Substitutions in a minibinder for a cyanobacterial response regulator

The chemical problem at this site is a mixed surface: aromatic and aliphatic side chains lie among lysine, arginine and glutamate. A binder has to cover nonpolar groups without leaving nearby charges buried and unpaired. The target is a response regulator from Cyanophyceae, possibly a single domain of it, and the binder has 88 residues.

Target sequence: MILILENDPAFRKSLTTWLVLEGFSVQAAGDGITGLQLIQSQHPDAVICDLDLPKLNGLDVLKALRQNASVADTAFLLMSSNPNDKMRCQAQKLGANGFLEKRRMWNQLSLILKSCLSNQS

Starting binder: SLEELERELREFADDPGEESLEDRLGFLFHLMFASDEEFTREEIERQIEKIIEEAEEANPDIPEEKKEQVRRIGKDNIEKYLEYWRRQ

A model of the two together, with the target as the first chain:
């Protein structure tokens, strides 16, 4: 199961639909606090999380996830509309498995997810 | 709306560091899935050809094989899109 954390309903719909058509099981939430609750209750195989997320931003969700032993190894991909090298460095330091540009991620998304999931152990 | 979709595709600026027909194609289908409107096969096919034409204008040396690959991916995505809408 893939968990999407994204505030924008249209983007959330689009990403959910895309992944379902690629054969993934998907759940979604609109904020970081709900997102963490679902991570803890559902134990998703991977999380795709917007950096700009209300209540608890994507870096804070990642930090909290990595500090929780029961879910610390969950595959975690961050996404941003306007990525830069500083953001990518911060994500890597906190243990993100990838960092995606939201407008350019679509062609490679399934391959990136499958790669992250195959490396989980 | 088609007009709204075309505006967003135009605002998707060429990235100076990338040749990105596949990224433009992926973004097209993202916009279509984000929309509350169903687009016809003909409308989608026209948008795919416009992406290829705009890329040819920017870079006349784009390999024909690359353009044909984009058309094949686009056709596969059209079938998934139309099937999705039939089930709604």
């Amino acid at each position: 199961m893939i968990l999407i954390l994204e505030n924008d309903p249209a983007f959330r719909k689009s990403l959910t639909t895309w992944l379902v058509l690629e054969g993934f099981s998907v759940q979604a939430a609109g904020d970081g606090i709900t997102g963490l609750q679902l991570i803890q209750s559902q134990h998703p195989d991977a999380v795709i999380c917007d950096l700009d997320l209300p209540k608890l931003n994507g870096l804070d969700v990642l930090k909290a996830l990595r500090q929780n032993a029961s879910v610390a190894d969950t595959a975690f991909l961050l996404m941003s509309s306007n990525p830069n090298d500083k953001m990518r460095c911060q994500a890597q330091k906190l243990g993100a498995n990838g960092f995606l540009e939201k407008r350019r991620m679509w062609n490679q998304l399934s391959l990136i997810l499958k790669s992250c999931l195959s490396n989980q152990s | 709306s088609l007009e709204e979709l075309e505006r967003e595709l135009r605002e998707f600026a060429d990235d100076p560091g990338e040749e990105s027909l596949e990224d433009r194609l992926g973004f097209l289908f993202h916009l279509m899935f984000a929309s509350d409107e169903e687009f016809t096969r003909e409308e989608i096919e026209r948008q795919i050809e416009k992406i290829i034409e705009e890329a040819e204008e920017a870079n006349p040396d784009i390999p024909e094989e690359k353009k044909e690959q984009v058309r094949r991916i686009g056709k596969d995505n059209i079938e998934k899109y139309l099937e999705y809408w039939r089930r709604q």

All structures and binding outcomes here are computed predictions, not measurements. Each trial is compared with the template, the best design up to that point.

Trial 1. D14G removes the side chain of a binder loop aspartate that only grazes target R104. The design ranks level with the template, which stays. Glycine has no steady contact, while binder D23 gains a salt bridge to R104, so the aspartate seems dispensable.

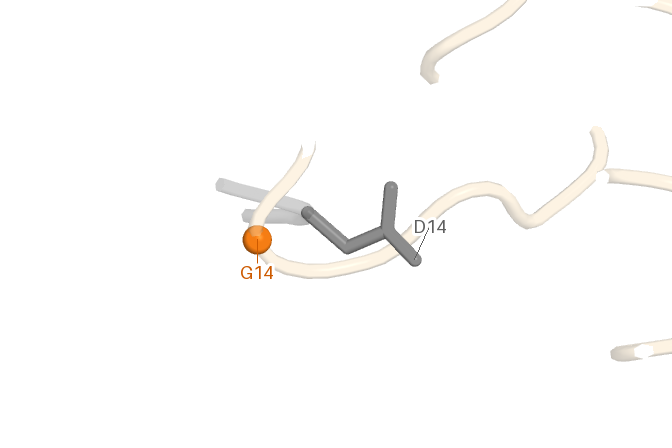
D14G has no target residue near enough to draw; in the close-ups, old side chains are gray, new ones orange and target residues blue. Each close-up shows one of several predicted models, with close polar atoms joined by dashes; the text goes by what most predictions agree on, which may be fewer bonds.

Trial 2. D15S changes the next loop aspartate, which has no steady contact with the target. The ranking is essentially unchanged, and the substitution is dropped. Serine brushes target R104, probably too lightly to matter.

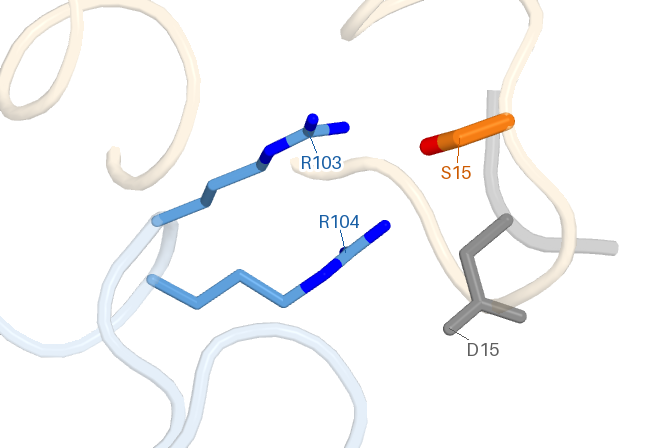
D15S near target R103 and R104, with the old binder laid onto the new pose.

Trial 3. D23S and A34R alter binder helix 2, where D23 packs against target R104 and A34 against target A10. Y84W alters a helix 4 tyrosine resting on target T17 and L21. The combination ranks far lower and is discarded. Its placement on the target is too uncertain to read contacts from. Arginine may crowd the space beside A10, or R104 may miss its acidic neighbour, but no single cause is isolated.

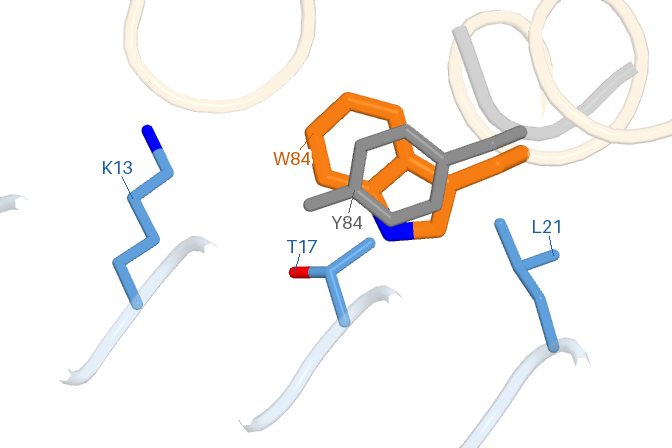
Y84W with target K13, T17 and L21.

Trial 4. D36N neutralizes a binder loop aspartate that forms a salt bridge with target K13. It ranks neither higher nor lower, so D36 stays. Asparagine hydrogen-bonds to K13, while binder E22 gains a hydrogen bond to target N107 and binder D23 a salt bridge to target R104. A neutral acceptor appears adequate for this lysine.

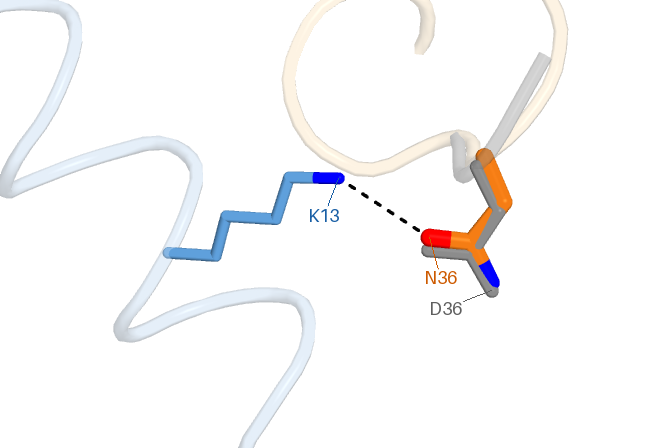
D36N beside target K13.

Trial 5. F33M replaces the helix 2 phenylalanine lying across target S14, T17, W18 and L21. Methionine ranks lower and is not kept. It reaches the same residues, so the contacts do not explain the drop. Its flexible, unbranched chain may cost more to hold in place.

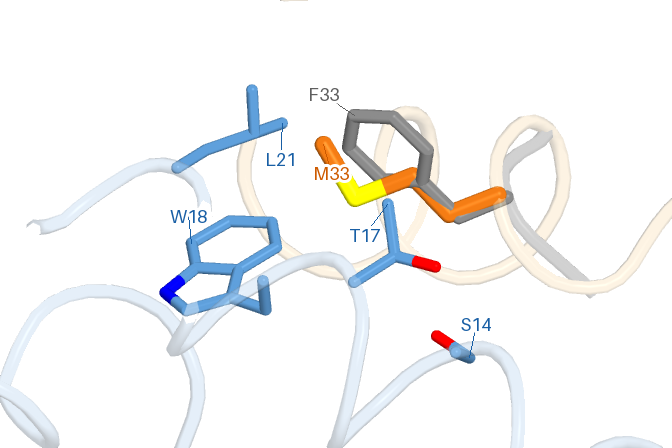
F33M against target S14, T17, W18 and L21.

Trial 6. F12L shrinks a binder loop residue that packs against target R103 and R104. The result is about even with the template, which stands. Leucine keeps only R104, and binder D23 gains a salt bridge to that arginine. A smaller nonpolar group apparently covers enough here.

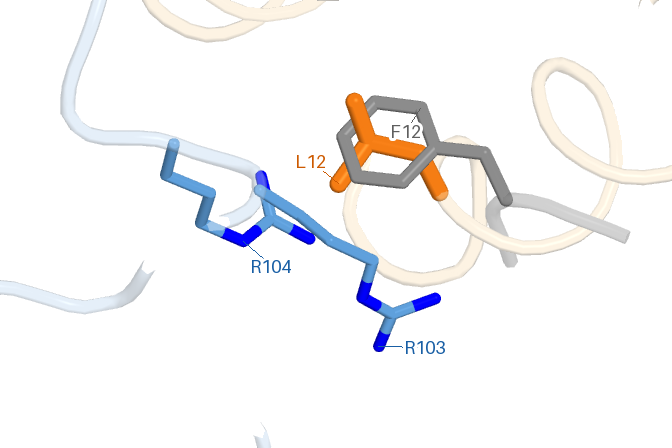
F12L with target R103 and R104.

Trial 7. N77R puts a long, positive side chain on helix 4, in place of an asparagine with no steady target contact. This design ranks higher and becomes the template. R77 packs on target W18 and forms a salt bridge with target E22; separately, the binder's own E22 gains a hydrogen bond to target N107. Arginine probably suits the spot because it can both lie against an indole ring and reach the neighbouring carboxylate.

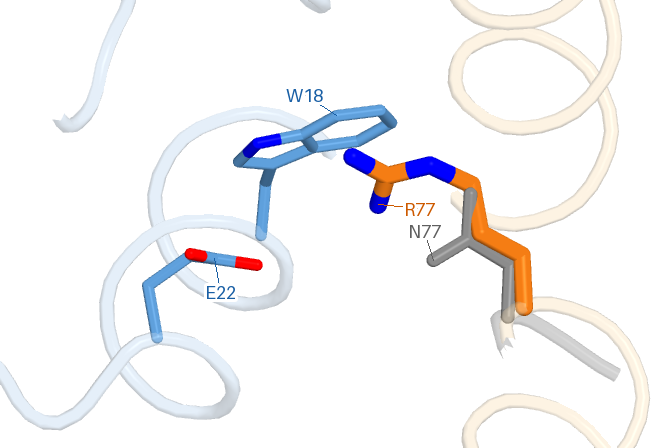
N77R with target W18 and E22.

Trial 8. Y84W, on its own, enlarges the ring that rests on target T17 and L21. The ranking holds steady, and tyrosine is retained. Tryptophan additionally reaches target K13, but binder F29 loses its packing on target W18, so the gain and loss may cancel.

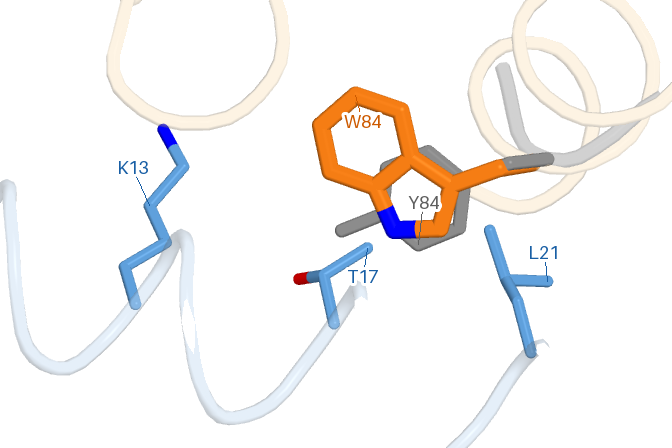
Y84W alongside target K13, T17 and L21.

Trial 9. F12L is applied to the template carrying R77, where F12 still lies against target R103 and R104. The two designs rank alike, and F12 remains. Leucine again keeps R104 alone, suggesting that this position's contact with R103 adds little.

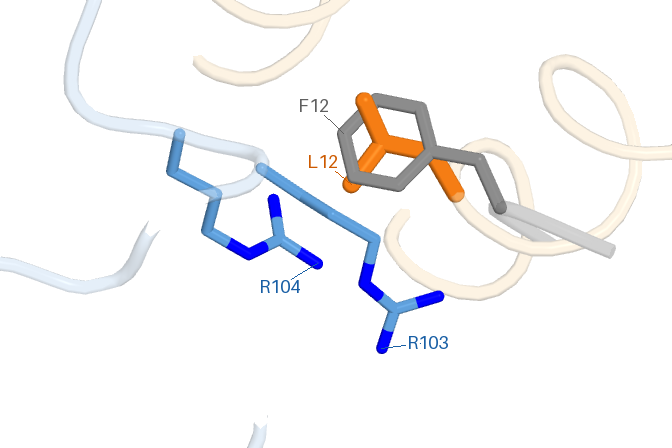
F12L next to target R103 and R104.

Trial 10. Y84N exchanges the ring on target T17 and L21 for a small amide. No real change in rank follows, and the template is kept. Asparagine touches L21 but not T17. With tyrosine, tryptophan and asparagine ranking similarly, position 84 looks permissive.

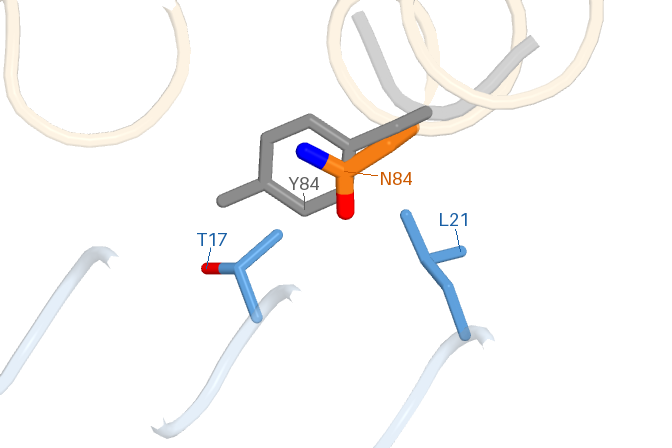
Y84N near target T17 and L21.

Trial 11. E22K, F33I and A34I all change binder helix 2. Binder E22 packs against and hydrogen-bonds to target N107, F33 covers target S14, T17, W18 and L21, and A34 meets target A10. Together they rank far lower and are rejected. K22 keeps the packing without the hydrogen bond, I34 still meets A10, and I33 misses W18 and L21. Binder F29 also leaves W18, and binder H30 and S35 lose backbone hydrogen bonds to target S14 and K13. Adjacent beta-branched residues may unseat the helix, though the charge reversal could also contribute.

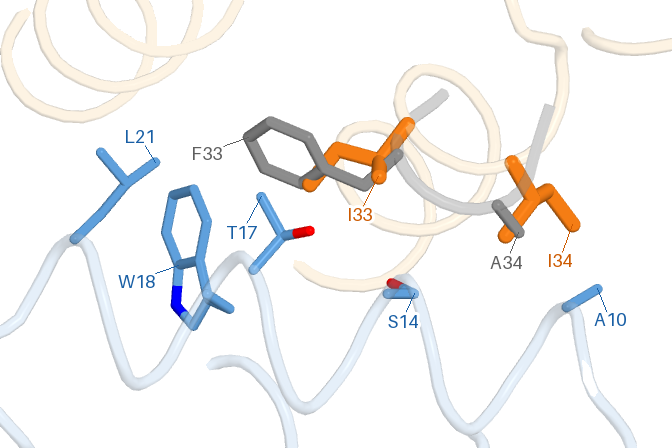
F33I and A34I with target A10, S14, T17, W18 and L21.

Trial 12. E11P replaces a helix 1 glutamate that has a backbone hydrogen bond with target R103. Proline ranks on a par with the template and is not adopted. It only skims R103, so that bond is probably of little importance.

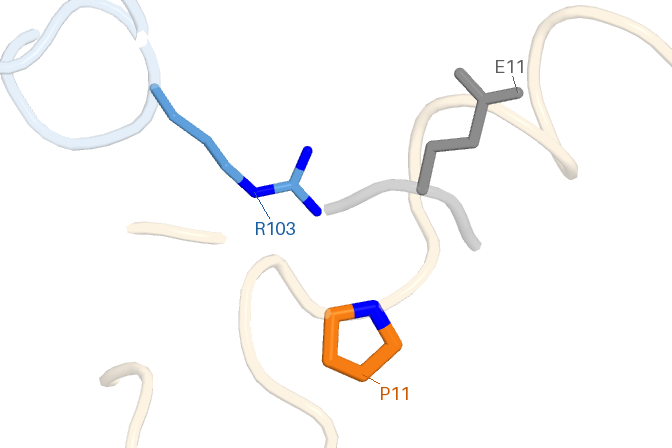
E11P near target R103, with the old binder laid onto the new pose.

Trial 13. D14Y replaces the loop aspartate, which in this template packs against target R104 and forms a salt bridge with it. The variant ranks higher, and Y14 is carried forward. Tyrosine has no steady target contact, so the contacts do not account for the gain. Since glycine made no difference earlier, the cause may be an effect of tyrosine on the loop's shape more than the loss of charge.

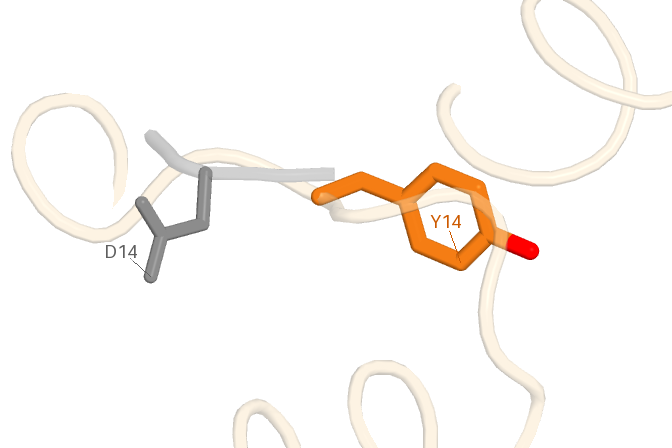
D14Y, with the old binder laid onto the new pose and no target residue close enough to draw.

Trial 14. H30N, F33L and Y84W are made together. Binder H30 packs on target F11 and W106 and hydrogen-bonds to target S14; F33 spans target S14, T17, W18 and L21; Y84 rests on T17 and L21. The set ranks far lower, leaving the template in place. N30 bonds to S14 and touches W106 but loses F11, L33 loses L21, and W84 keeps tyrosine's partners. Binder R77 and K80 also lose their salt bridges to target E22. Thinner packing and the unpaired glutamate are plausible causes, but the blame cannot be divided.

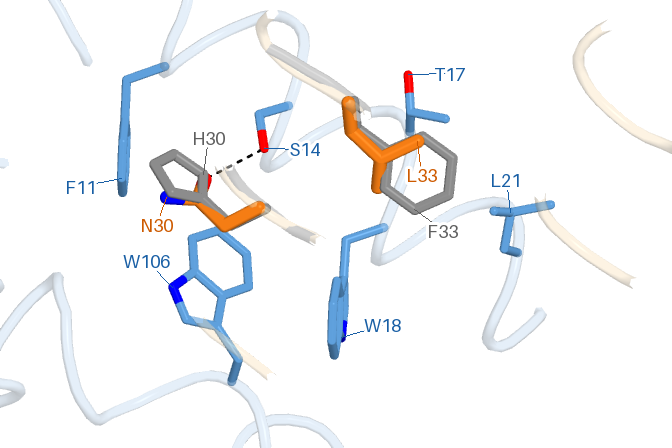
H30N and F33L with target F11, S14, T17, W18, L21 and W106.

Trial 15. F33L is combined with K50R in helix 3 and K75R in helix 4. F33 covers target S14, T17, W18 and L21, while neither lysine steadily touches the target. This combination ranks higher, and all three substitutions enter the template. L33 keeps S14, T17 and W18, the arginines make no steady contact, and binder E22 loses its hydrogen bond to target N107. Nothing in these contacts explains the gain or assigns it to one substitution. Leucine is at least tolerated, so it is unlikely to be the sole cause of the drop in trial 14.

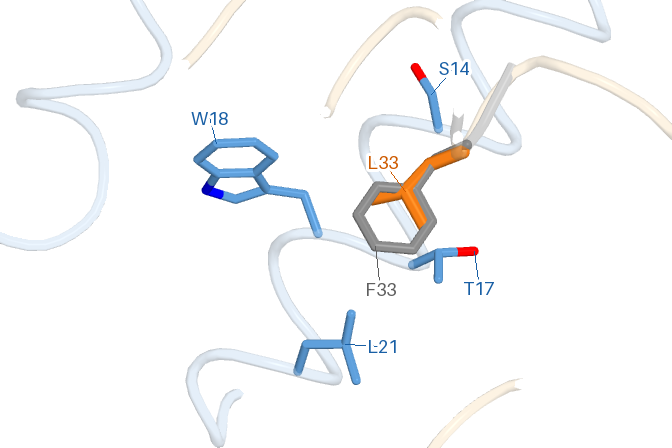
F33L against target S14, T17, W18 and L21.

Trial 16. L21M changes the binder's own L21, a helix 2 residue with no steady target contact. The ranking barely moves, and leucine stays. Methionine is likewise out of contact. Binder E18 loses a salt bridge to target R104, which suggests that this pairing is not essential.

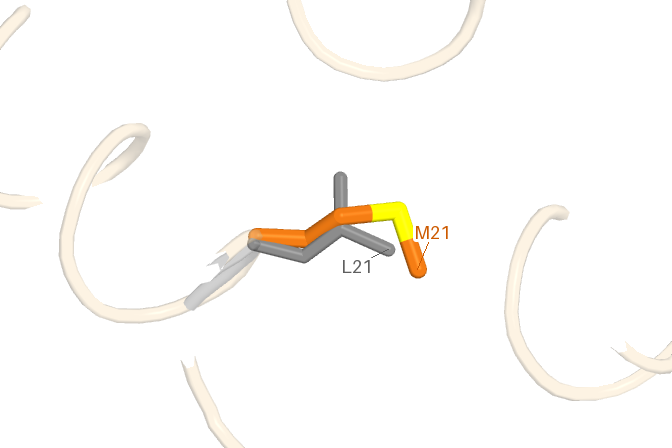
L21M, with no target residue close enough to draw.

Trial 17. F12L, F27L and Y84W change binder aromatics: F12 lies on target R103 and R104, F27 on R103, and Y84 on target T17 and L21. The design ranks lower and is set aside. L12 merely grazes R103, while L27 and W84 keep their predecessors' partners. Binder E19 replaces D23 in pairing with R104, and binder H30 gains a backbone hydrogen bond to target S14, but binder R77 and K80 lose their salt bridges to target E22. F12L and Y84W were each neutral on earlier templates, which points tentatively to F27L or to the combination.

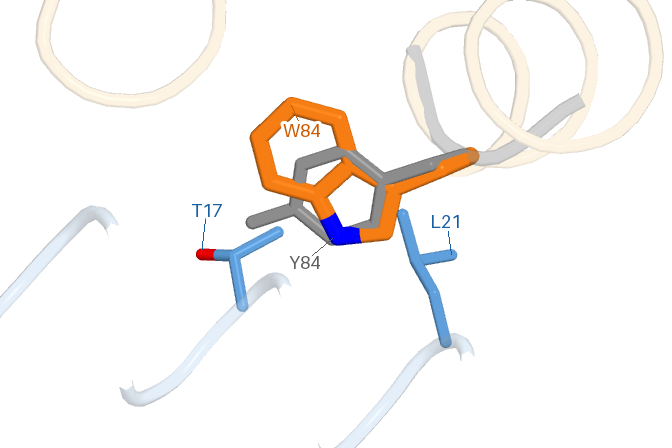
Y84W with target T17 and L21.

Trial 18. F27L alone replaces the helix 2 ring that packs against target R103. It ranks lower, so F27 is kept. Leucine still touches R103; binder H30 gains a backbone hydrogen bond to target S14, and binder E18 loses its salt bridge to target R104. A flat aromatic face probably suits the arginine better than leucine does, and this substitution could account for the drop in trial 17.

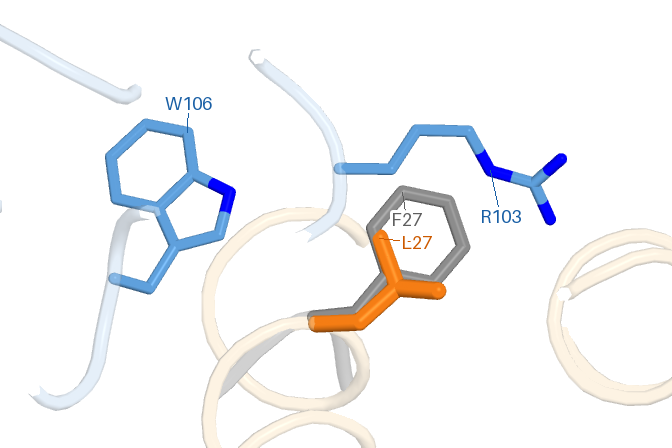
F27L with target R103 and W106.

The best design comes from trial 15. It carries D14Y, F33L, K50R, K75R and N77R, ranks far higher than the starting binder, and has a confidently predicted interface.

Final binder: SLEELERELREFAYDPGEESLEDRLGFLFHLMLASDEEFTREEIERQIERIIEEAEEANPDIPEEKKEQVRRIGRDRIEKYLEYWRRQ

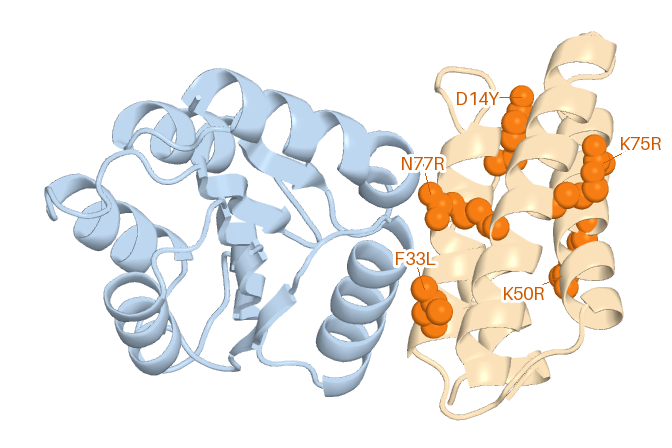
The whole final complex, with the target pale blue, the binder pale orange and side chains that differ from the start shown as orange spheres.

The predictions favor a binder whose helix 2 carries the central packing: an aromatic ring at 27 against target R103, F29 on target W18, and phenylalanine or leucine at 33 over target S14, T17 and W18. Binder H30, which meets target F11, W106 and S14, and the small A34 facing target A10 are worth keeping, although neither is tested alone.

Around this core, the predictions favor arginine at binder position 77, packing on target W18 and joining binder K80 at target E22. Binder E18 and D23 pair with target R104, and aspartate or asparagine at 36 serves target K13. Tyrosine is preferred at 14 for reasons the contacts do not reveal, while positions 12 and 84 tolerate the single substitutions tried.

The predictions count against leucine at 27 and methionine at 33. With less certainty, because the evidence comes from combined substitutions, they also count against bulky residues at 34, isoleucine at 33, asparagine at 30, removal of the acids at binder 22 and 23, and changes that break the salt bridges to target E22.